# Fitting a minibinder to ribulose-phosphate 3-epimerase

A phenylalanine beside an aspartate marks this site on ribulose-phosphate 3-epimerase from Bacteria candidate phyla. Facing it is a two-helix, 66-residue minibinder. All structures and binding effects here are computed predictions, not experimental findings.

Target: MSLVVPAVLPSSRQELEEKLVLFSRIPSVNRVQIDVVDGRFATPASWPYSPSTKSDLVLGKPPELQRMIVDGYMLPQFDRIEYEIDLMCVNAEEAAAAWLALGARSFVFHAESTTSLPRLLSSVRTRLGAGDGSMSGLVSYGIALNISSDLALIERSLGEVAYVQFMGIVRIGRQGQPFDERVFEKVRVFRERHPAIPVQVDGGVSFGNAKKLLALGVSHLVVGSGILKAKDPAVALNALEELRSSFGV

Starting binder: MSMPELQERIEQYLGRAAELIEERKALLEKRDRGEATEAELIEIEEAYAEIAAVYAEIVILLRMQS

Folding the sequences together gives this model.
Amino acid sequence: MSLVVPAVLPSSRQELEEKLVLFSRIPSVNRVQIDVVDGRFATPASWPYSPSTKSDLVLGKPPELQRMIVDGYMLPQFDRIEYEIDLMCVNAEEAAAAWLALGARSFVFHAESTTSLPRLLSSVRTRLGAGDGSMSGLVSYGIALNISSDLALIERSLGEVAYVQFMGIVRIGRQGQPFDERVFEKVRVFRERHPAIPVQVDGGVSFGNAKKLLALGVSHLVVGSGILKAKDPAVALNALEELRSSFGV
Amino acid sequence: MSMPELQERIEQYLGRAAELIEERKALLEKRDRGEATEAELIEIEEAYAEIAAVYAEIVILLRMQS
């Protein structure tokens, strides 16, 4: 059971594939997050979205993504690696369906991306499966909440998801952003109110804050630049994984 | 096919994919320990093909929803 979820914010299909192959070769990696930024919910747009996207219809299904689906493309080692899509998208349901077709199995919906989180989750659960996190289910759903947003946005929907992701940065959709320590209190309060709901933190996670996040009871650390910009990404990832062993005795 | 029937078929195929993925994962772990027979090594490749076929069906069904 891994603590660290490496993340990639792709600029191209080639970059995505290179990073996914890199992560898939690290034996301790069982889940990888792909950041998907549509250019409307957050900026700038990430591959496969265009900065000049002109139609709401294409925001969930960019032409290149649709072509990959038609071609039968599957993410590398999708049967071993749980691919988790961080859906920084206004049309997140259509995006989730598209990435499911490529072999992704976990989908994080941002509470701020929709006018009704309960309606979105109900629709997704009907279309793509209940996502209760059971061993027999293919998909899992998470809810993400921005640093400045109130816990009340998500609390009525906790029964519909397997976990919560708290953003540790103000400017989501970008790697390398500074960690915002306000997330510590948000995690502490949430864990006190909802101790049975797994929590992960994404954005600005590093050795400097990881131990405190673990002490607050965080289940997973989503780490992008802290792994990808390291001299040896596998060594960096395994060093972060070791924090669980030394802490959780 | 009605929308409820389509949704039920999608759930059935999602469940089948989940089962096949777990079965193949167990075989891969056995291989990684050096404990897989030659038949089981063949099974690993056949299971991957079956998973891909199930996903092809899921793709078709999801397109029918839109």
């Amino acid at each position: 059971m891994s603590l660290v979820v490496p993340a990639v914010l792709p600029s191209s299909r080639q970059e995505l594939e290179e990073k996914l192959v890199l992560f898939s070769r690290i034996p301790s990696v069982n889940r990888v997050q792909i950041d998907v930024v549509d250019g409307r919910f957050a900026t700038p747009a990430s591959w496969p979205y265009s900065p000049s996207t002109k139609s709401d219809l294409v925001l969930g299904k960019p032409p290149e993504l649709q072509r990959m689906i038609v071609d039968g493309y599957m993410l590398p080692q999708f049967d071993r690696i749980e691919y988790e899509i961080d859906l920084m998208c206004v049309n997140a349901e259509e995006a989730a369906a598209a990435w499911l077709a490529l072999g992704a199995r976990s989908f994080v919906f941002h509470a701020e991306s929709t006018t009704s989180l309960p309606r979105l989750l109900s629709s997704v659960r009907t279309r793509l499966g209940a996502g209760d996190g059971s061993m027999s289910g293919l998909v899992s759903y998470g809810i993400a909440l921005n640093i400045s947003s109130d816990l009340a946005l998500i609390e009525r929907s906790l029964g519909e998801v397997a976990y919560v992701q708290f953003m540790g940065i103000v400017r989501i959709g970008r790697q390398g952003q500074p960690f915002d320590e306000r997330v510590f209190e948000k995690v502490r309060v949430f864990r006190e109110r909802h101790p049975a709901i797994p929590v992960q933190v994404d954005g600005g996670v590093s050795f400097g804050n990881a131990k405190k996040l673990l002490a607050l009871g965080v289940s997973h650390l989503v780490v992008g630049s802290g792994i990808l910009k390291a001299k040896d990404p596998a060594v960096a990832l395994n060093a972060l994984e070791e924090l669980r062993s030394s802490f959780g005795v | 096919m009605s929308m409820p029937e389509l949704q039920e078929r999608i759930e059935q195929y999602l469940g089948r994919a989940a089962e096949l993925i777990e079965e193949r994962k167990a075989l891969l772990e056995k291989r990684d320990r050096g404990e897989a027979t030659e038949a089981e090594l063949i099974e690993i490749e056949e299971a991957y093909a079956e998973i891909a076929a199930v996903y092809a069906e899921i793709v078709i069904l999801l397109r029918m929803q839109s």

Initially, the binder's second helix rests against target Phe78, while its first meets target Asp79 and Leu138. Every replacement is made in the parent sequence, the best binder so far.

## Trial 1: isoleucine 21 to threonine, arginine 24 to histidine

Binder Ile21 touches target Asp79 and Arg105, and binder Arg24 forms a salt bridge with that aspartate. Can smaller polar residues serve?

Prediction: The pair is strongly disfavored by the calculation, and no reliable pose emerges. Histidine, shorter and mostly uncharged, probably cannot keep the bridge, while threonine offers less nonpolar surface.

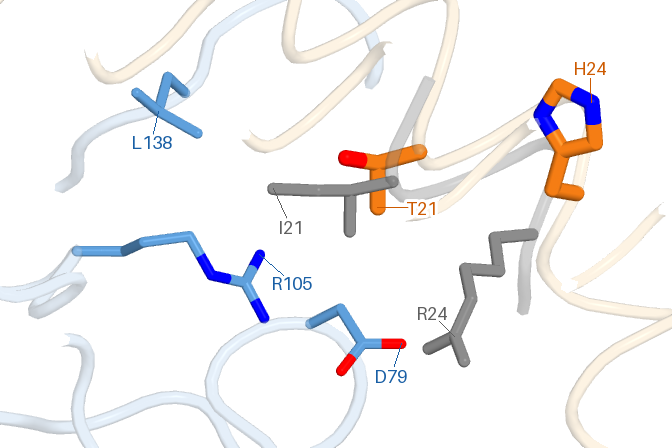
Isoleucine 21 to threonine and arginine 24 to histidine, overlaid on the parent pose (old gray, new orange), near target Asp79, Arg105 and Leu138 (blue). Only one of the repeated predictions is pictured each time, with dashes for its possible hydrogen bonds; a bond that most other predictions lack is treated as absent in the text.

## Trial 2: arginine 24 to histidine, glutamine 65 to leucine

Binder Gln65 hydrogen-bonds to target Arg127. What if leucine there accompanies the same histidine?

Prediction: The complex is predicted to be greatly destabilized, with no dependable placement. Both polar links are probably lost, and suspicion of histidine grows.

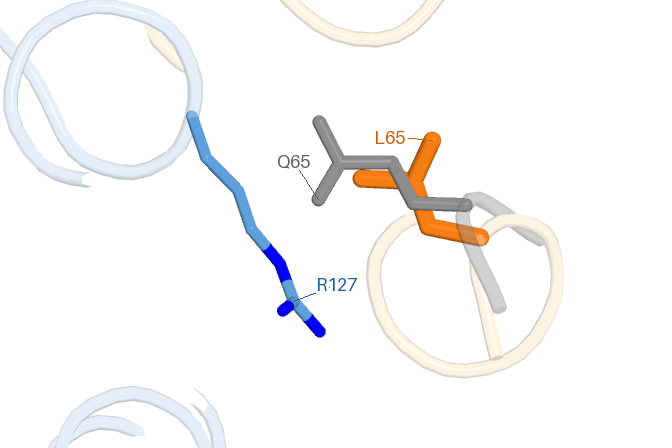
Glutamine 65 to leucine, overlaid on the parent pose, near target Arg127.

## Trial 3: glutamine 12 to glutamate, glycine 15 to serine

Binder Gln12 has no lasting contact, and Gly15 grazes target Ser136. What do a charge and a hydroxyl bring?

Prediction: Predicted binding is essentially unchanged, so the parent sequence stays. Binder Ser15 hydrogen-bonds to the backbone of target Ser136, but binder Ser66 loses its bond to target Lys61, perhaps an even trade.

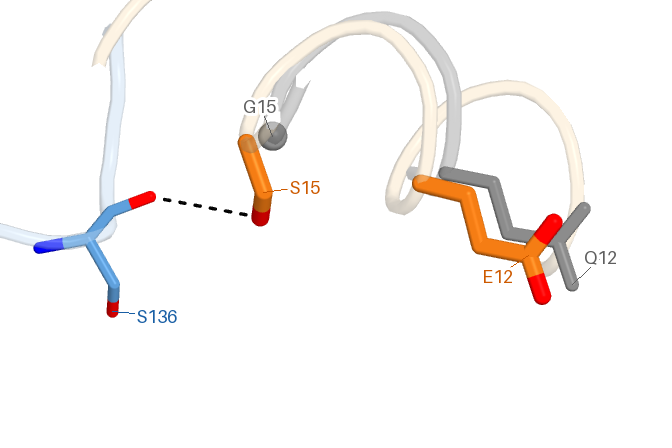
Glycine 15 to serine and glutamine 12 to glutamate, with target Ser136.

## Trial 4: glutamate 11 to histidine, alanine 18 to arginine

Binder Glu11 lacks a steady partner, whereas Ala18 sits against target Leu138. How do histidine and arginine fare?

Prediction: The predicted effect is negative, and the pose is uncertain. Arginine may be too long and polar for a spot that holds a methyl group.

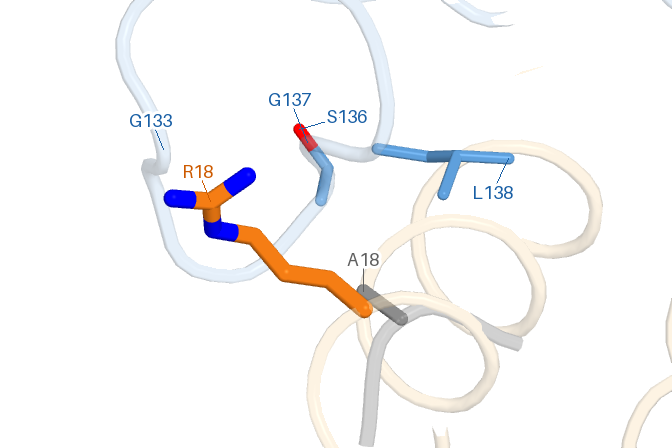
Alanine 18 to arginine, near target Ser136, Gly137 and Leu138.

## Trial 5: glutamate 11 to glycine, alanine 52 to leucine

Neither binder residue consistently touches the target. Does replacing them matter?

Prediction: The pair is predicted to stabilize the complex greatly, and both replacements are carried forward. Binder Leu52 reaches target Phe78, while binder Gly11 stays out of contact. Covering the aromatic ring plausibly outweighs the contacts lost between binder Ala17 and target Leu138, and binder Ile21 and target Arg105, though neither replacement is tested alone.

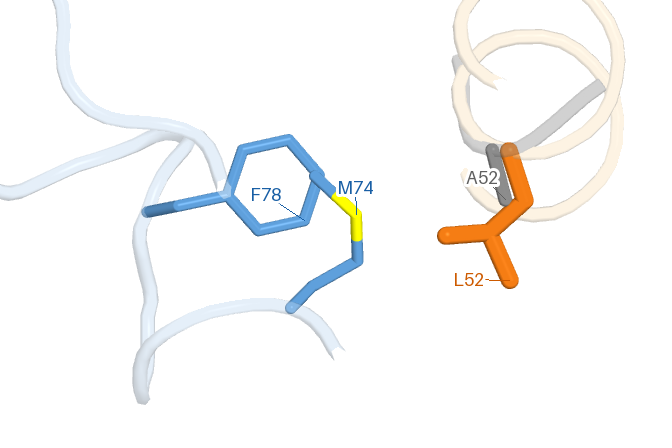
Alanine 52 to leucine, near target Met74 and Phe78.

## Trial 6: leucine 14 to isoleucine, leucine 52 to phenylalanine

Binder Leu14 nestles among target Leu100, Leu128 and Leu138, and binder Leu52 meets target Phe78. What happens with other hydrophobic shapes?

Prediction: Predicted binding is sharply reduced, without a trustworthy pose. Branching nearer the backbone or a bulky ring may spoil the fit.

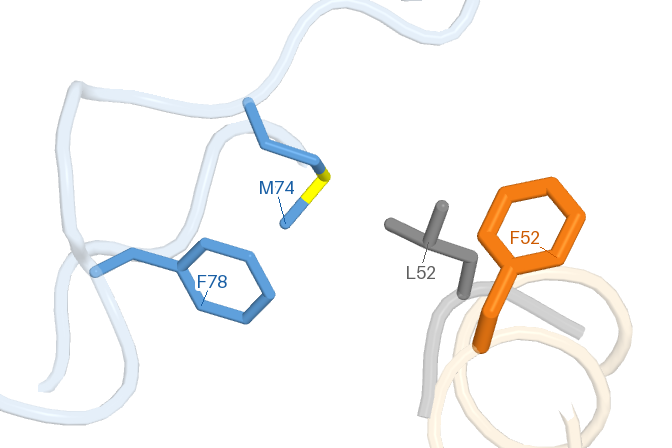
Leucine 52 to phenylalanine, overlaid on the parent pose, near target Met74 and Phe78.

## Trial 7: glutamine 7 to asparagine, tyrosine 55 to phenylalanine

Binder Gln7 brushes target Thr126, and binder Tyr55 lies against target Met74, Phe78 and Gly103. What follows from trimming both?

Prediction: This is predicted to be highly deleterious. The binder shifts, its Asn7 has no steady contact, and its Phe55 only skims target Val70. The tyrosine hydroxyl may help seat the ring, although no hydrogen bond is evident.

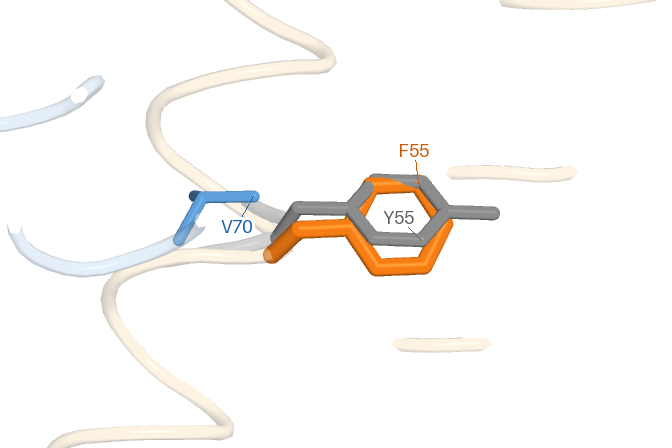
Tyrosine 55 to phenylalanine near target Val70, with the parent overlaid on the new pose.

## Trial 8: glutamine 7 to asparagine, isoleucine 21 to serine

Binder Ile21 now leans on target Asp79 alone. How does serine there combine with the same asparagine?

Prediction: The calculation strongly disfavors the pair. Binder Asn7 hydrogen-bonds to the backbone of target Thr126, and binder Ser21 still touches target Asp79, but binder Leu14 leaves target Leu128. Lost nonpolar packing may outweigh the new bond.

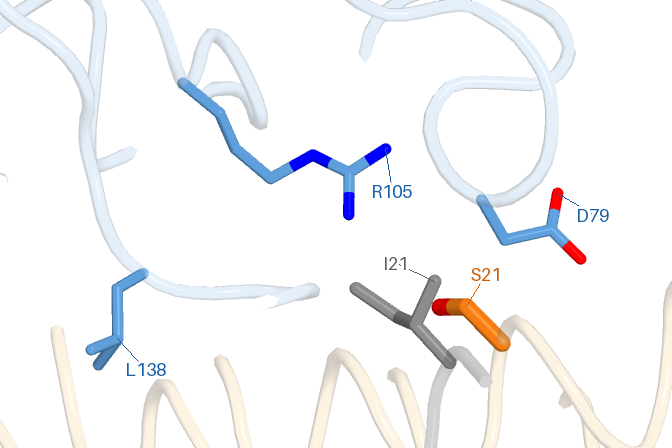
Isoleucine 21 to serine, near target Asp79, Arg105 and Leu138.

## Trial 9: glycine 15 to valine, isoleucine 21 to aspartate

These binder positions border target Ser136 and Asp79, respectively. What do added bulk and an acid do?

Prediction: The predicted effect is strongly negative, leaving the pose unresolved. Repulsion between the aspartates is plausible, as is crowding by valine.

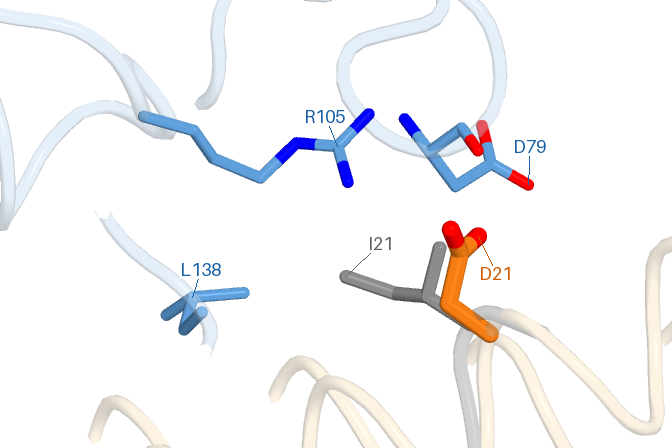
Isoleucine 21 to aspartate, overlaid on the parent pose, near target Asp79, Arg105 and Leu138.

## Trial 10: isoleucine 21 to methionine, alanine 49 to glutamine

Binder Ile21 contacts target Asp79, while binder Ala49 has no regular partner. Do longer side chains suit them?

Prediction: Predicted binding is reduced. Binder Met21 reaches target Phe78 as well as Asp79, and binder Gln49 remains unengaged, so the contacts do not explain the decline.

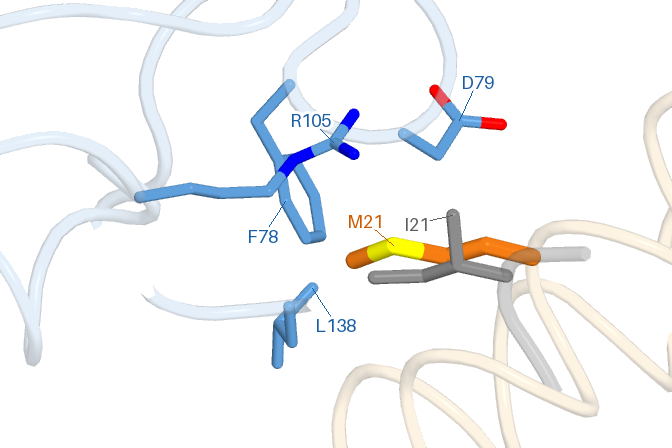
Isoleucine 21 to methionine, near target Phe78, Asp79, Arg105 and Leu138.

## Trial 11: leucine 28 to arginine, isoleucine 51 to leucine

Binder Leu28 makes no persistent contact, and Ile51 touches target Phe78. What comes of adding a charge and moving a branch?

Prediction: The pair is predicted to be beneficial and joins the parent sequence. Binder Arg28 forms a salt bridge with target Asp79 and rests against target Arg80, while binder Leu51 spans target Phe78 and Asp79. The binder's Ala17, Ile21 and Arg24 gain packing, though its Leu14 leaves target Leu100. Charge pairing and a closer fit may both contribute.

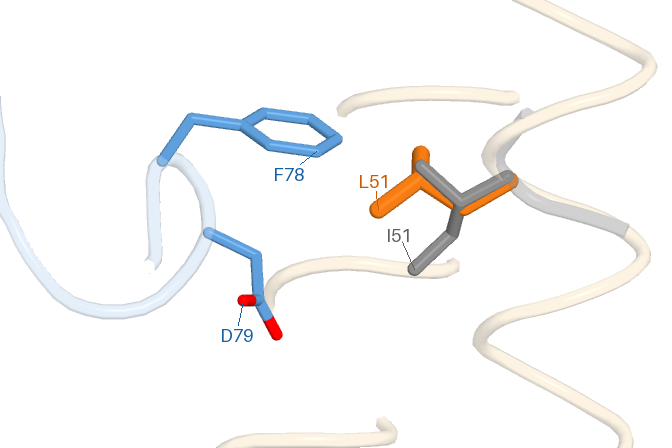
Isoleucine 51 to leucine, near target Phe78 and Asp79.

## Trial 12: alanine 17 to leucine, serine 66 to alanine

Binder Ala17 touches target Leu138, and binder Ser66 hydrogen-bonds to target Lys61. What if both become more hydrophobic?

Prediction: The replacements are predicted to destabilize the complex. Binder Leu17 keeps the same partner, while Ala66 scarcely reaches target Lys61. The hydrogen bond is lost, apparently without compensation.

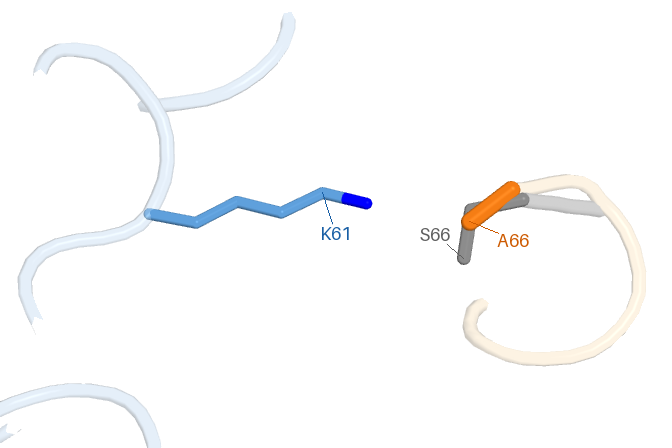
Serine 66 to alanine, near target Lys61.

## Trial 13: alanine 17 to valine, tyrosine 48 to serine

Binder Ala17 meets target Leu138, and binder Tyr48 flanks target Phe78. Can one grow while the other shrinks?

Prediction: Predicted binding is greatly reduced. Binder Val17 keeps its contact, but Ser48 disengages and Leu51 leaves target Asp79. Despite packing gains elsewhere, uncovering target Phe78 is a likely cost.

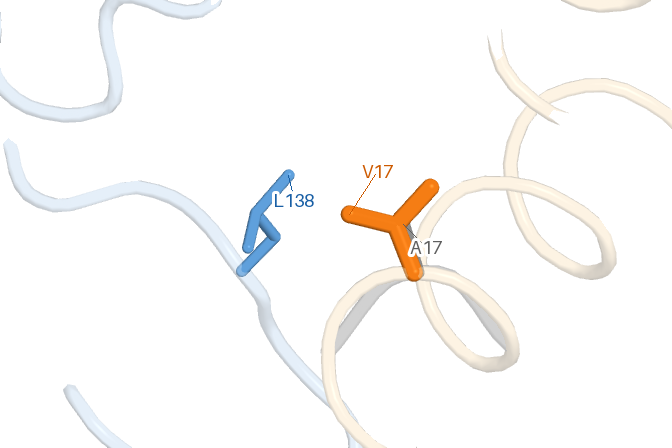
Alanine 17 to valine, near target Leu138.

## Trial 14: glutamine 7 to phenylalanine, glutamine 65 to aspartate

Binder Gln7 grazes target Thr126, and binder Gln65 hydrogen-bonds to target Arg127. How do a ring and an acid compare?

Prediction: The pair is predicted to be roughly neutral and is not kept. Binder Phe7 lies against target Thr126 and Arg127, and binder Asp65 forms a salt bridge with that arginine. Binder Leu14 regains target Leu100, while binder Arg28 leaves target Arg80. The bridge may merely substitute for the hydrogen bond.

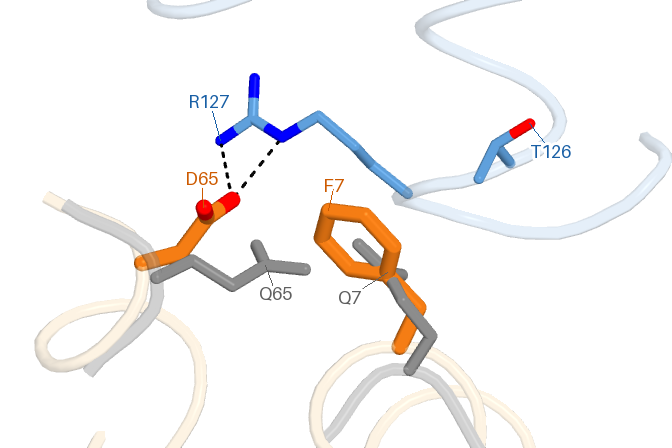
Glutamine 7 to phenylalanine and glutamine 65 to aspartate, near target Thr126 and Arg127.

## Trial 15: arginine 28 to leucine, leucine 51 to glycine

Binder Arg28 engages target Asp79 and Arg80, and binder Leu51 touches target Phe78 and Asp79. What happens without that charge and that side chain?

Prediction: The variant is heavily disfavored by the calculation and cannot be placed reliably. It presumably loses both bridge and packing, and glycine may loosen the helix.

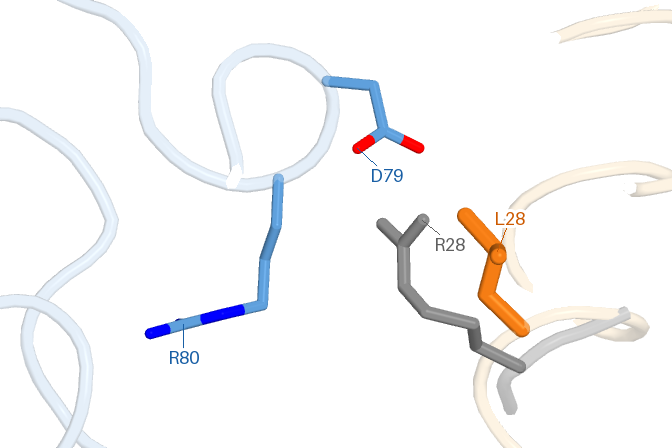
Arginine 28 to leucine, overlaid on the parent pose, near target Asp79 and Arg80.

## What does this target want from a binder?

The best design comes from trial 11, with predicted binding far above the start. It carries glutamate 11 to glycine, leucine 28 to arginine, isoleucine 51 to leucine and alanine 52 to leucine.

Final binder: MSMPELQERIGQYLGRAAELIEERKALREKRDRGEATEAELIEIEEAYAELLAVYAEIVILLRMQS

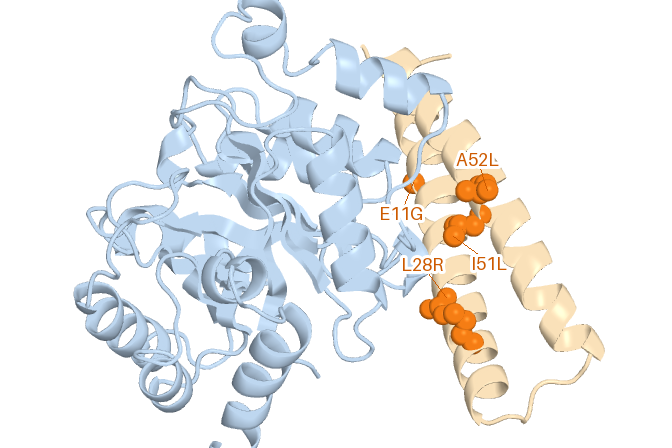
The final complex, target pale blue and binder pale orange, with side chains that differ from the start as orange spheres.

The predictions favor surrounding target Phe78 with binder tyrosines at 48 and 55 and leucines at 51 and 52. Beside target Asp79, they favor binder arginines at 24 and 28 and the branched, nonpolar Ile21. The binder's Leu14 and small Ala17 and Ala18 cover target Leu138, its Val59 meets target Ile69 and Ala101, and its polar residues 65 and 66 engage target Arg127 and Lys61.

Because replacements come in pairs, lessons about single positions remain inferences. The calculations suggest avoiding polar or acidic residues at binder position 21, histidine at 24, extra bulk at 17 and 18, phenylalanine at 52 or 55, and smaller side chains around target Phe78.